Scientist: The target is an adenylyltransferase/cytidyltransferase family protein from Myroides: MKTGITFIAFDHLHAGYISMLEEAKSQCDYLIVGLQTNPNNKKDYKVLTPKSLVERYIQLNACKYVDEIVPYITDQDLEDIMCSFNIDVRIIGEEYKGKNFTAKSYCLKKGIEIYYNKR

The starting minibinder is: NLREEFRLVRALQRAAASGSHDSRSGDEIADEVKDLIEALDKEEEDDDDDEDESEDEREDDRRTLRFVKRLAFLTLELAEERQ

A model of the two together, with the target as the first chain:
């Protein structure tokens, strides 16, 4: 079984995100999606209520390409997730090709494939 | 052990998010998550590192325990919201 993982933050699960998830699922047998619950880089954000997490979780859970959802808060959480599952492929947008991103060095260290998602 | 707790917290998360599939109330799921958090705290203090483990394996275990505990707290939030 090939396990893939991708990380997203969204306000509304629009068709662009669904297309991205479809491509991500095509690269694996089991797709885990990390859902950012509290974007720590937003200057105007307020502490998100549990309703905001639950609502976005429900939306993402309705997508047929998503096999498991893992909520997370910080970049440290993202790095901890990468070592907690047996990950075969990390899926990230193609705009990161040739750039650094959270947990890239861990992927290289462990031999985890990095797939650059076109959508 | 940590592997079983990792499986349990993921199952409790699914139950908390799914609503009516499980007969347990949000309060009952929250109580199970609280018991799990207590067990995780005890395991963190009972670290039984073995010289046979590599430094990388010990670090991965510490990260996994930290993540499972973080996930348990987020699952508790989901269960209480379901209330």
């Amino acid at each position: 079984m090939k396990t893939g993982i991708t990380f997203i933050a969204f306000d509304h699960l629009h068709a662009g995100y669904i297309s991205m998830l479809e491509e991500a699922k095509s690269q694996c047998d089991y797709l885990i999606v990390g859902l950012q619950t509290n974007p720590n880089n937003k200057k105007d954000y307020k502490v998100l209520t549990p309703k905001s997490l639950v609502e976005r979780y429900i939306q993402l859970n309705a997508c047929k390409y998503v096999d498991e959802i893992v909520p997370y808060i910080t970049d440290q959480d993202l790095e901890d997730i990468m070592c907690s599952f047996n990950i075969d492929v990390r899926i990230i947008g193609e705009e990161y090709k040739g750039k650094n991103f959270t947990a890239k060095s861990y992927c290289l260290k462990k031999g985890i494939e990095i797939y650059y998602n076109k959508r | 052990n940590l592997r079983e707790e990792f499986r349990l917290v993921r199952a409790l998360q699914r139950a908390a998010a799914s609503g009516s599939h499980d007969s347990r109330s949000g309060d009952e799921i929250a109580d199970e998550v609280k018991d799990l958090i207590e067990a995780l705290d005890k395991e963190e203090e009972d670290d039984d590192d073995d010289e046979d483990e590599s430094e990388d394996e010990r670090e991965d275990d510490r990260r996994t325990l930290r993540f499972v505990k973080r996930l348990a707290f987020l699952t508790l939030e989901l269960a209480e919201e379901r209330q």

Colleague: Every structure and binding outcome here is computed, with nothing measured.

Scientist: Tell me whether F6Y, in the binder's first helix, affects binding.

Colleague: It seems to: predicted binding weakens sharply. F6 rests against the target's S84 and F85, while the tyrosine variant has no reliably modelled bound position. This spot may not accommodate an added polar hydroxyl.

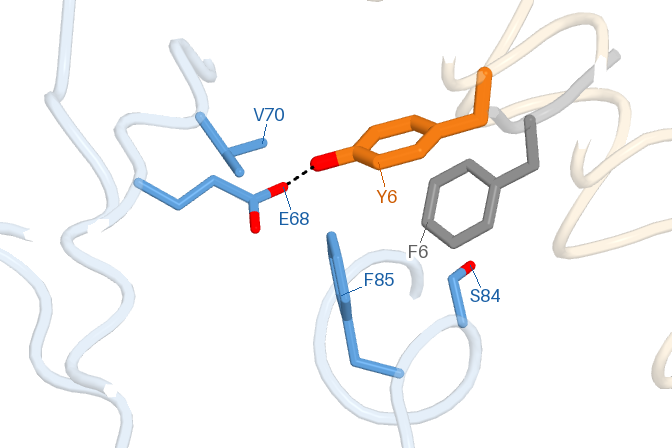
F6Y near target E68, V70, S84 and F85, with the old side chain gray, the new one orange and target residues blue. Only one of the repeated predictions is pictured each time, with dashes for its possible hydrogen bonds; the text goes by what most predictions agree on, which may be fewer bonds.

Scientist: If T64N were made in helix 3, would you call the binder stronger or weaker?

Colleague: Much weaker, by prediction. T64 touches target S84, and with asparagine the binder cannot be placed with confidence. A longer, more polar side chain may fit poorly there.

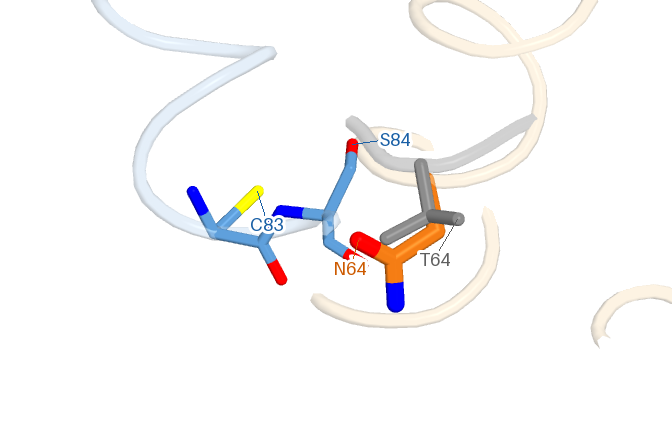
T64N, laid onto the earlier design's pose, beside target C83 and S84.

Scientist: Comment on whether E81K, near the end of helix 3, favours binding.

Colleague: It is predicted to disfavour it. Glutamate touches target P50 and V54, but lysine keeps only V54. Binder R66, L74 and L78 also lose target Q76, I73 and L53, respectively. No salt bridge is lost, so the charge reversal may act by shifting the helix.

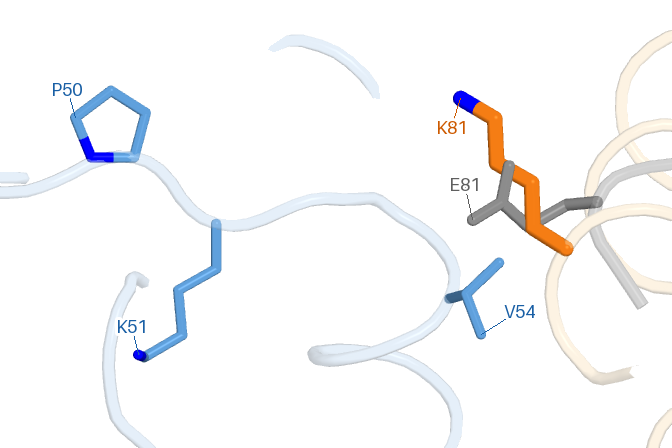
E81K beside target P50, K51 and V54.

Scientist: Should I worry about Q13R in helix 1?

Colleague: Yes, binding is predicted to worsen greatly. Q13 lies against target Y57 and P71, hydrogen-bonding to Y57 and the backbone of I69. Arginine yields no convincing complex, perhaps because it is too long and charged for that space.

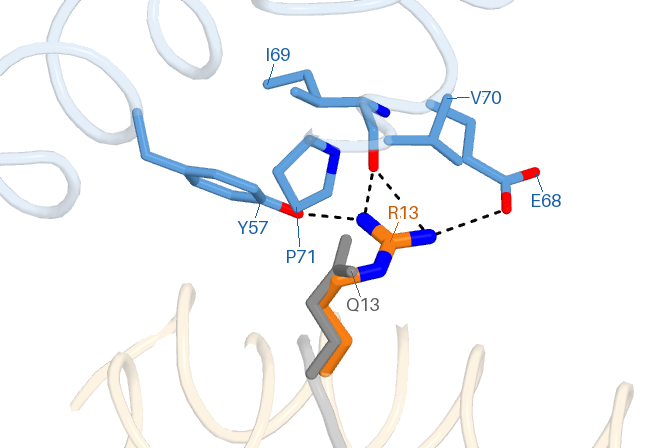
Q13R among target Y57, I69 and P71.

Scientist: Compared with the working design, does F67E in helix 3 improve binding?

Colleague: No, predicted binding declines steeply. F67 nestles among target V70, D80, I81, S84 and F85, and the swap leaves no dependable binding mode. Glutamate would probably bury a charge in a largely greasy patch, beside the like-charged D80.

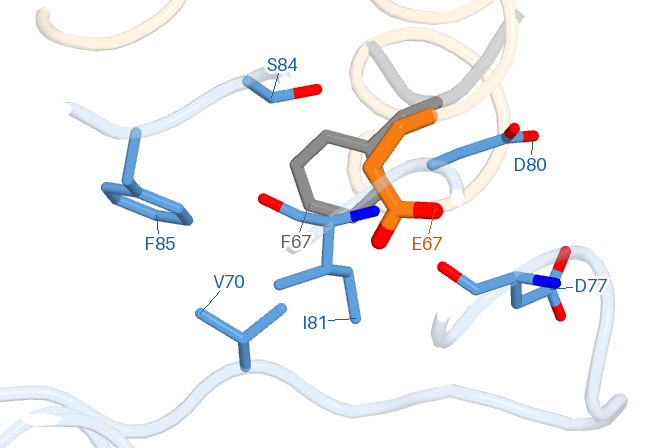
F67E, overlaid on the earlier design's pose, among target V70, D80, I81, S84 and F85.

Scientist: Does R66N, also in helix 3, affect binding?

Colleague: It seems to: modelled binding weakens. Arginine touches target Q76 and forms a salt bridge with D80. Short, neutral asparagine holds no lasting contact, which likely explains the drop. Binder R70 also loses target I73.

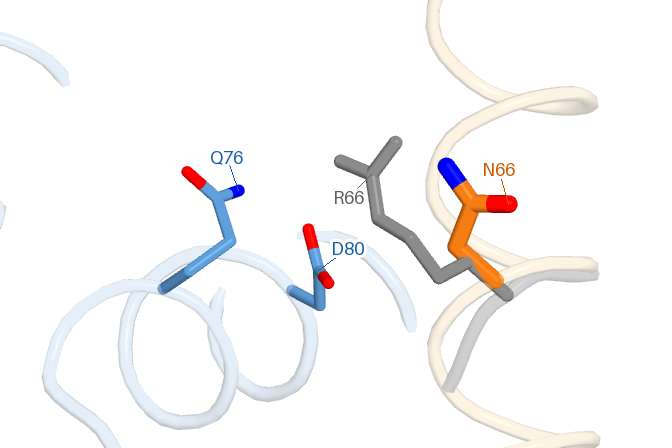
R66N beside target Q76 and D80.

Scientist: Would F6Q make a stronger or weaker binder?

Colleague: Far weaker, in the prediction. The ring that meets target S84 and F85 is gone, and the binder's placement becomes uncertain. Together with F6Y, this suggests the position needs a nonpolar side chain.

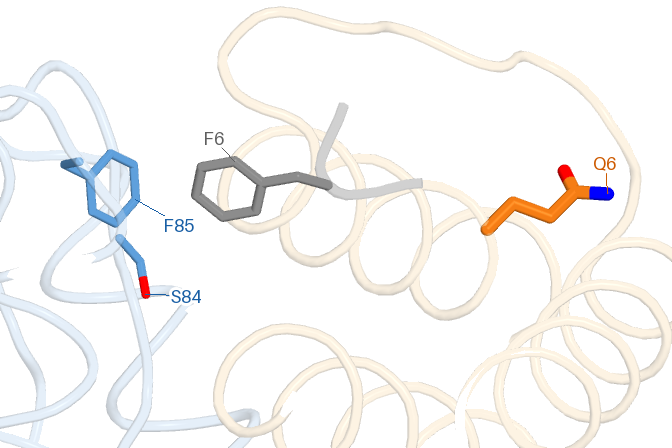
F6Q, superimposed on the earlier design's pose, beside target S84 and F85.

Scientist: Does T64A favour or disfavour binding?

Colleague: It disfavours predicted binding. Alanine gives up the contact with target S84, while binder R66 and L78 lose target Q76 and L53. With asparagine faring worse still, threonine's compact, branched shape seems to suit this gap.

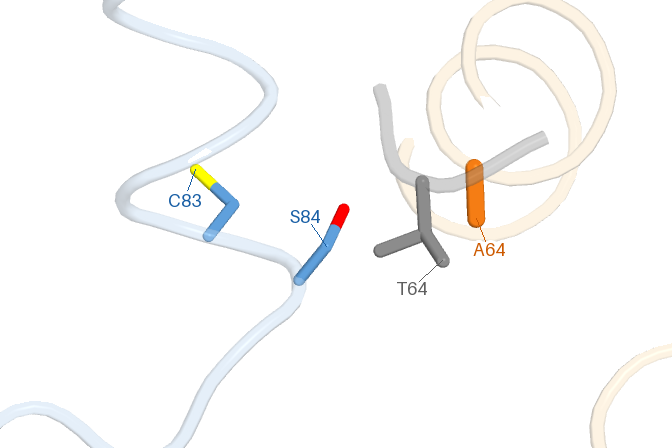
T64A beside target C83 and S84.

Scientist: Should I worry about Q13V?

Colleague: No, it is expected to enhance binding, and this variant becomes the working design. Valine stays against target Y57 but loses P71 and the hydrogen bonds, and binder F67 loses target S84. The contacts don't explain the gain. Possibly a small hydrophobic group is cheaper to bury here than glutamine or arginine.

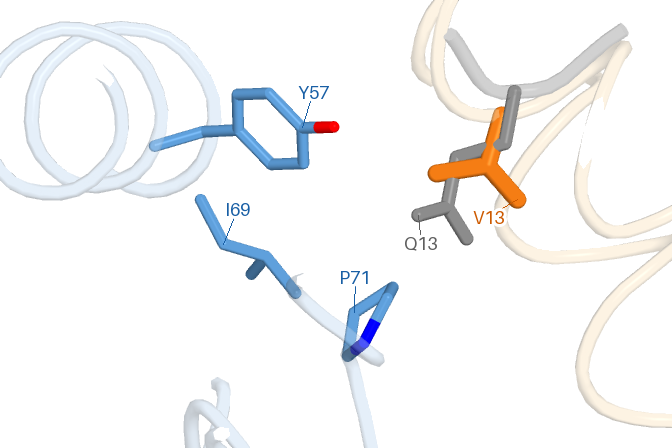
Q13V beside target Y57, I69 and P71.

Scientist: Against that new working design, does D60E in helix 3 improve binding?

Colleague: No, computed binding is on a par, so D60 stays. Either acid forms a salt bridge with target K110, whose flexible side chain can presumably accommodate the extra length.

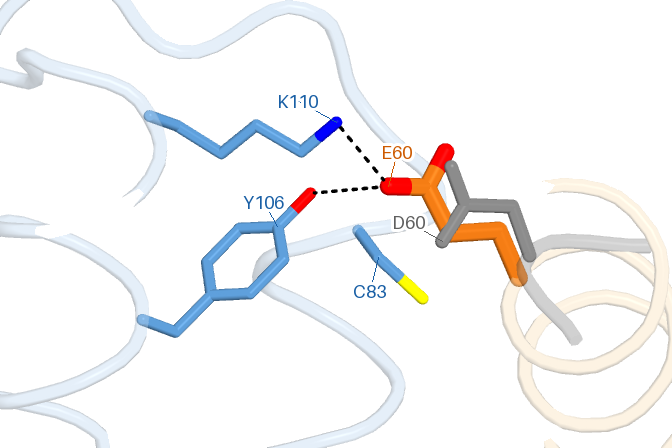
D60E near target C83, Y106 and K110.

Scientist: Tell me whether R70K, further along that helix, affects binding.

Colleague: It doesn't appear to in the prediction, and R70 is kept. Lysine loses target I73 but preserves the salt bridge to D77, suggesting that the positive charge matters most.

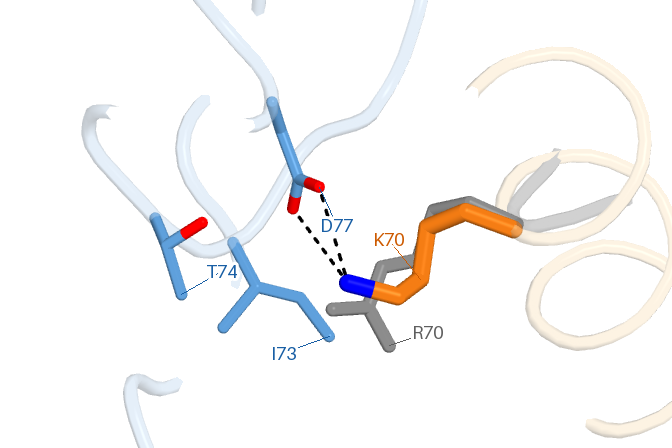
R70K near target I73, T74 and D77.

Scientist: With R14Y in helix 1, would the binder be stronger or weaker?

Colleague: Neither; predicted binding is comparable, so R14 stays. Arginine only grazes target Y57 and E68, and tyrosine just brushes Y57 and N61. Binder D60 gains contact with target C83, but position 14 itself looks peripheral.

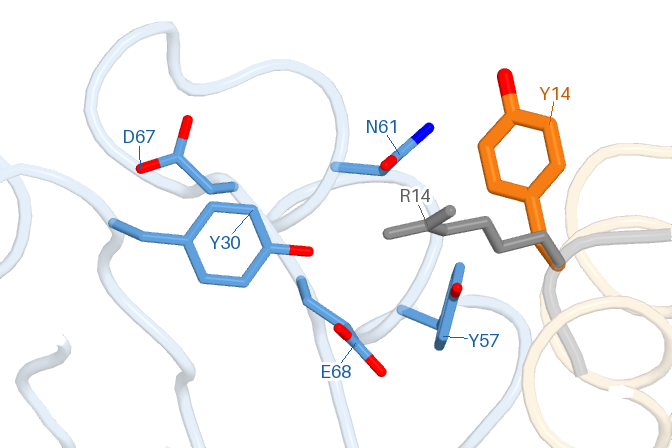
R14Y near target Y57, N61, D67 and E68.

Scientist: Comment on whether L74V in helix 3 favours binding.

Colleague: It disfavours modelled binding. Leucine spans target P71 and I73, whereas valine reaches only P71. Binder V13 and L78 also lose target Y57 and V54. Valine is probably too short to cover this hydrophobic stretch.

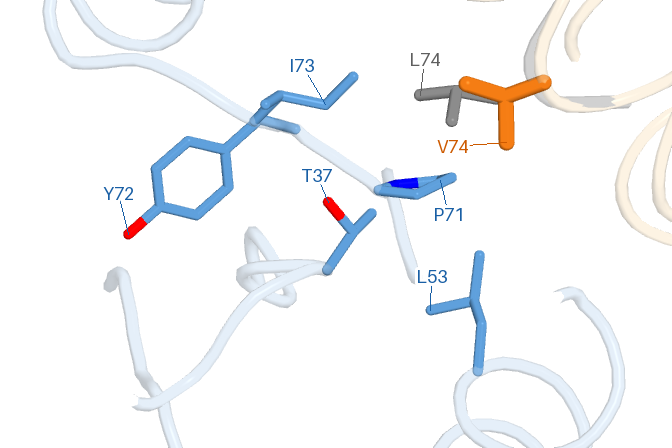
L74V beside target P71, Y72 and I73.

Scientist: Is R66Y a cause for concern?

Colleague: Yes, binding is predicted to worsen. Tyrosine merely skims target D80, losing the salt bridge and the Q76 contact. Binder R63 now bridges to target D80 and hydrogen-bonds to the E79 backbone, but binder R70 and L78 lose target I73 and V54. As with asparagine, a neutral residue seems a poor substitute.

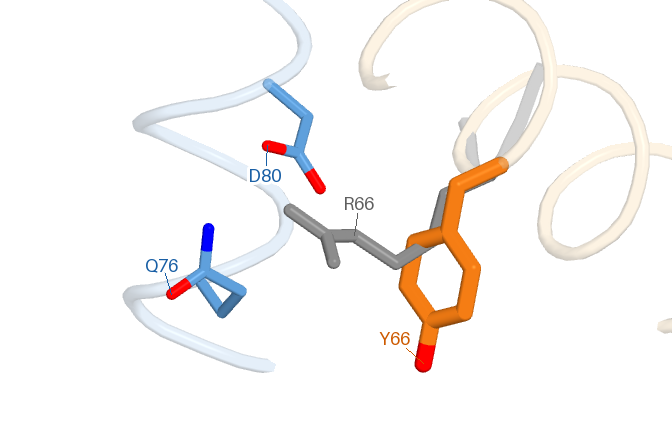
R66Y beside target Q76 and D80.

Scientist: Does L71M, in helix 3, bind better than the working design?

Colleague: No, predicted binding declines. Methionine keeps leucine's contact with target P71 and adds V70. Binder R66 gains packing against target D80, and binder F67 against S84 and F85, while binder T64 and E81 lose target S84 and V54. These mixed changes don't clearly explain the decline.

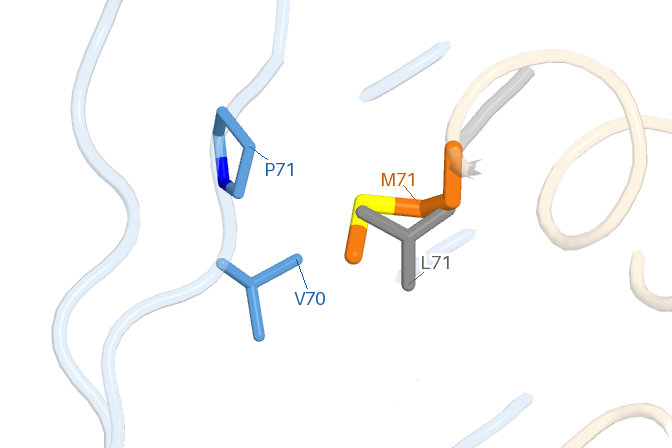
L71M beside target V70 and P71.

Scientist: Tell me whether L78M, late in helix 3, affects binding.

Colleague: It seems to: predicted binding improves, and the swap is kept. In the working design, leucine touches target L53 and V54. Methionine holds those and reaches Y57, while binder L74 gains target T37. The longer, flexible side chain may follow this hydrophobic surface more closely.

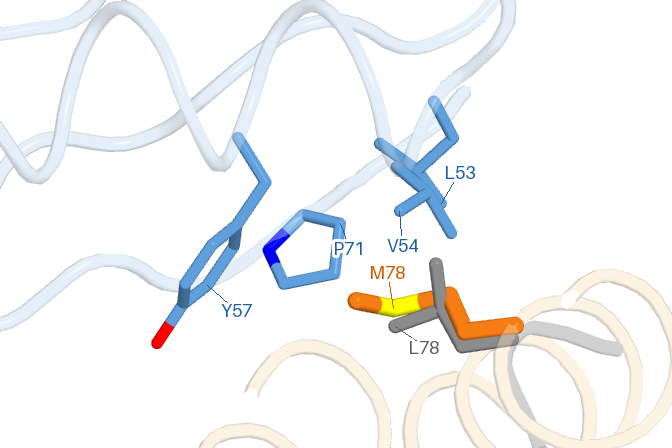
L78M among target L53, V54, Y57 and P71.

Scientist: Which design is best overall?

Colleague: Q13V+L78M, which is predicted to bind far better than the start, with a confidently modelled interface: NLREEFRLVRALVRAAASGSHDSRSGDEIADEVKDLIEALDKEEEDDDDDEDESEDEREDDRRTLRFVKRLAFLTLEMAEERQ

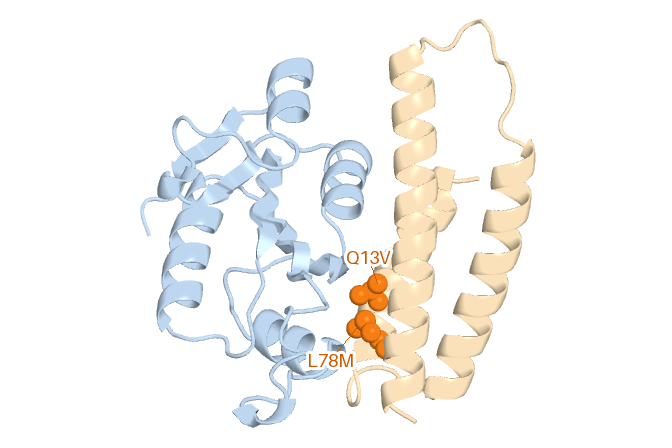
The whole final complex, with the target pale blue, the binder pale orange and the Q13V+L78M side chains as orange spheres.

Scientist: So what does this target want from a binder?

Colleague: The predictions favour a hydrophobic centre supplied by helices 1 and 3. Binder F6 covers target S84 and F85, binder F67 sits against target D80 and I81, and leucines at 71 and 74 meet target P71. Around target Y57, they favour a small valine at binder position 13 and a flexible methionine at 78. Threonine suits position 64, against target S84.

They also favour complementary charges around that centre. Binder R66 pairs with target D80, and either arginine or lysine at 70 with target D77. Either acid at 60 serves for target K110. Binder R10 and D56 bridge to target E68 and K109, though no variant tests them.

The swaps to avoid, by these predictions, add polarity at binder position 6, put arginine at 13 or an acid at 67, neutralise 66 or shorten 74. Alanine or asparagine at 64, methionine at 71 and lysine at 81 are disfavoured too.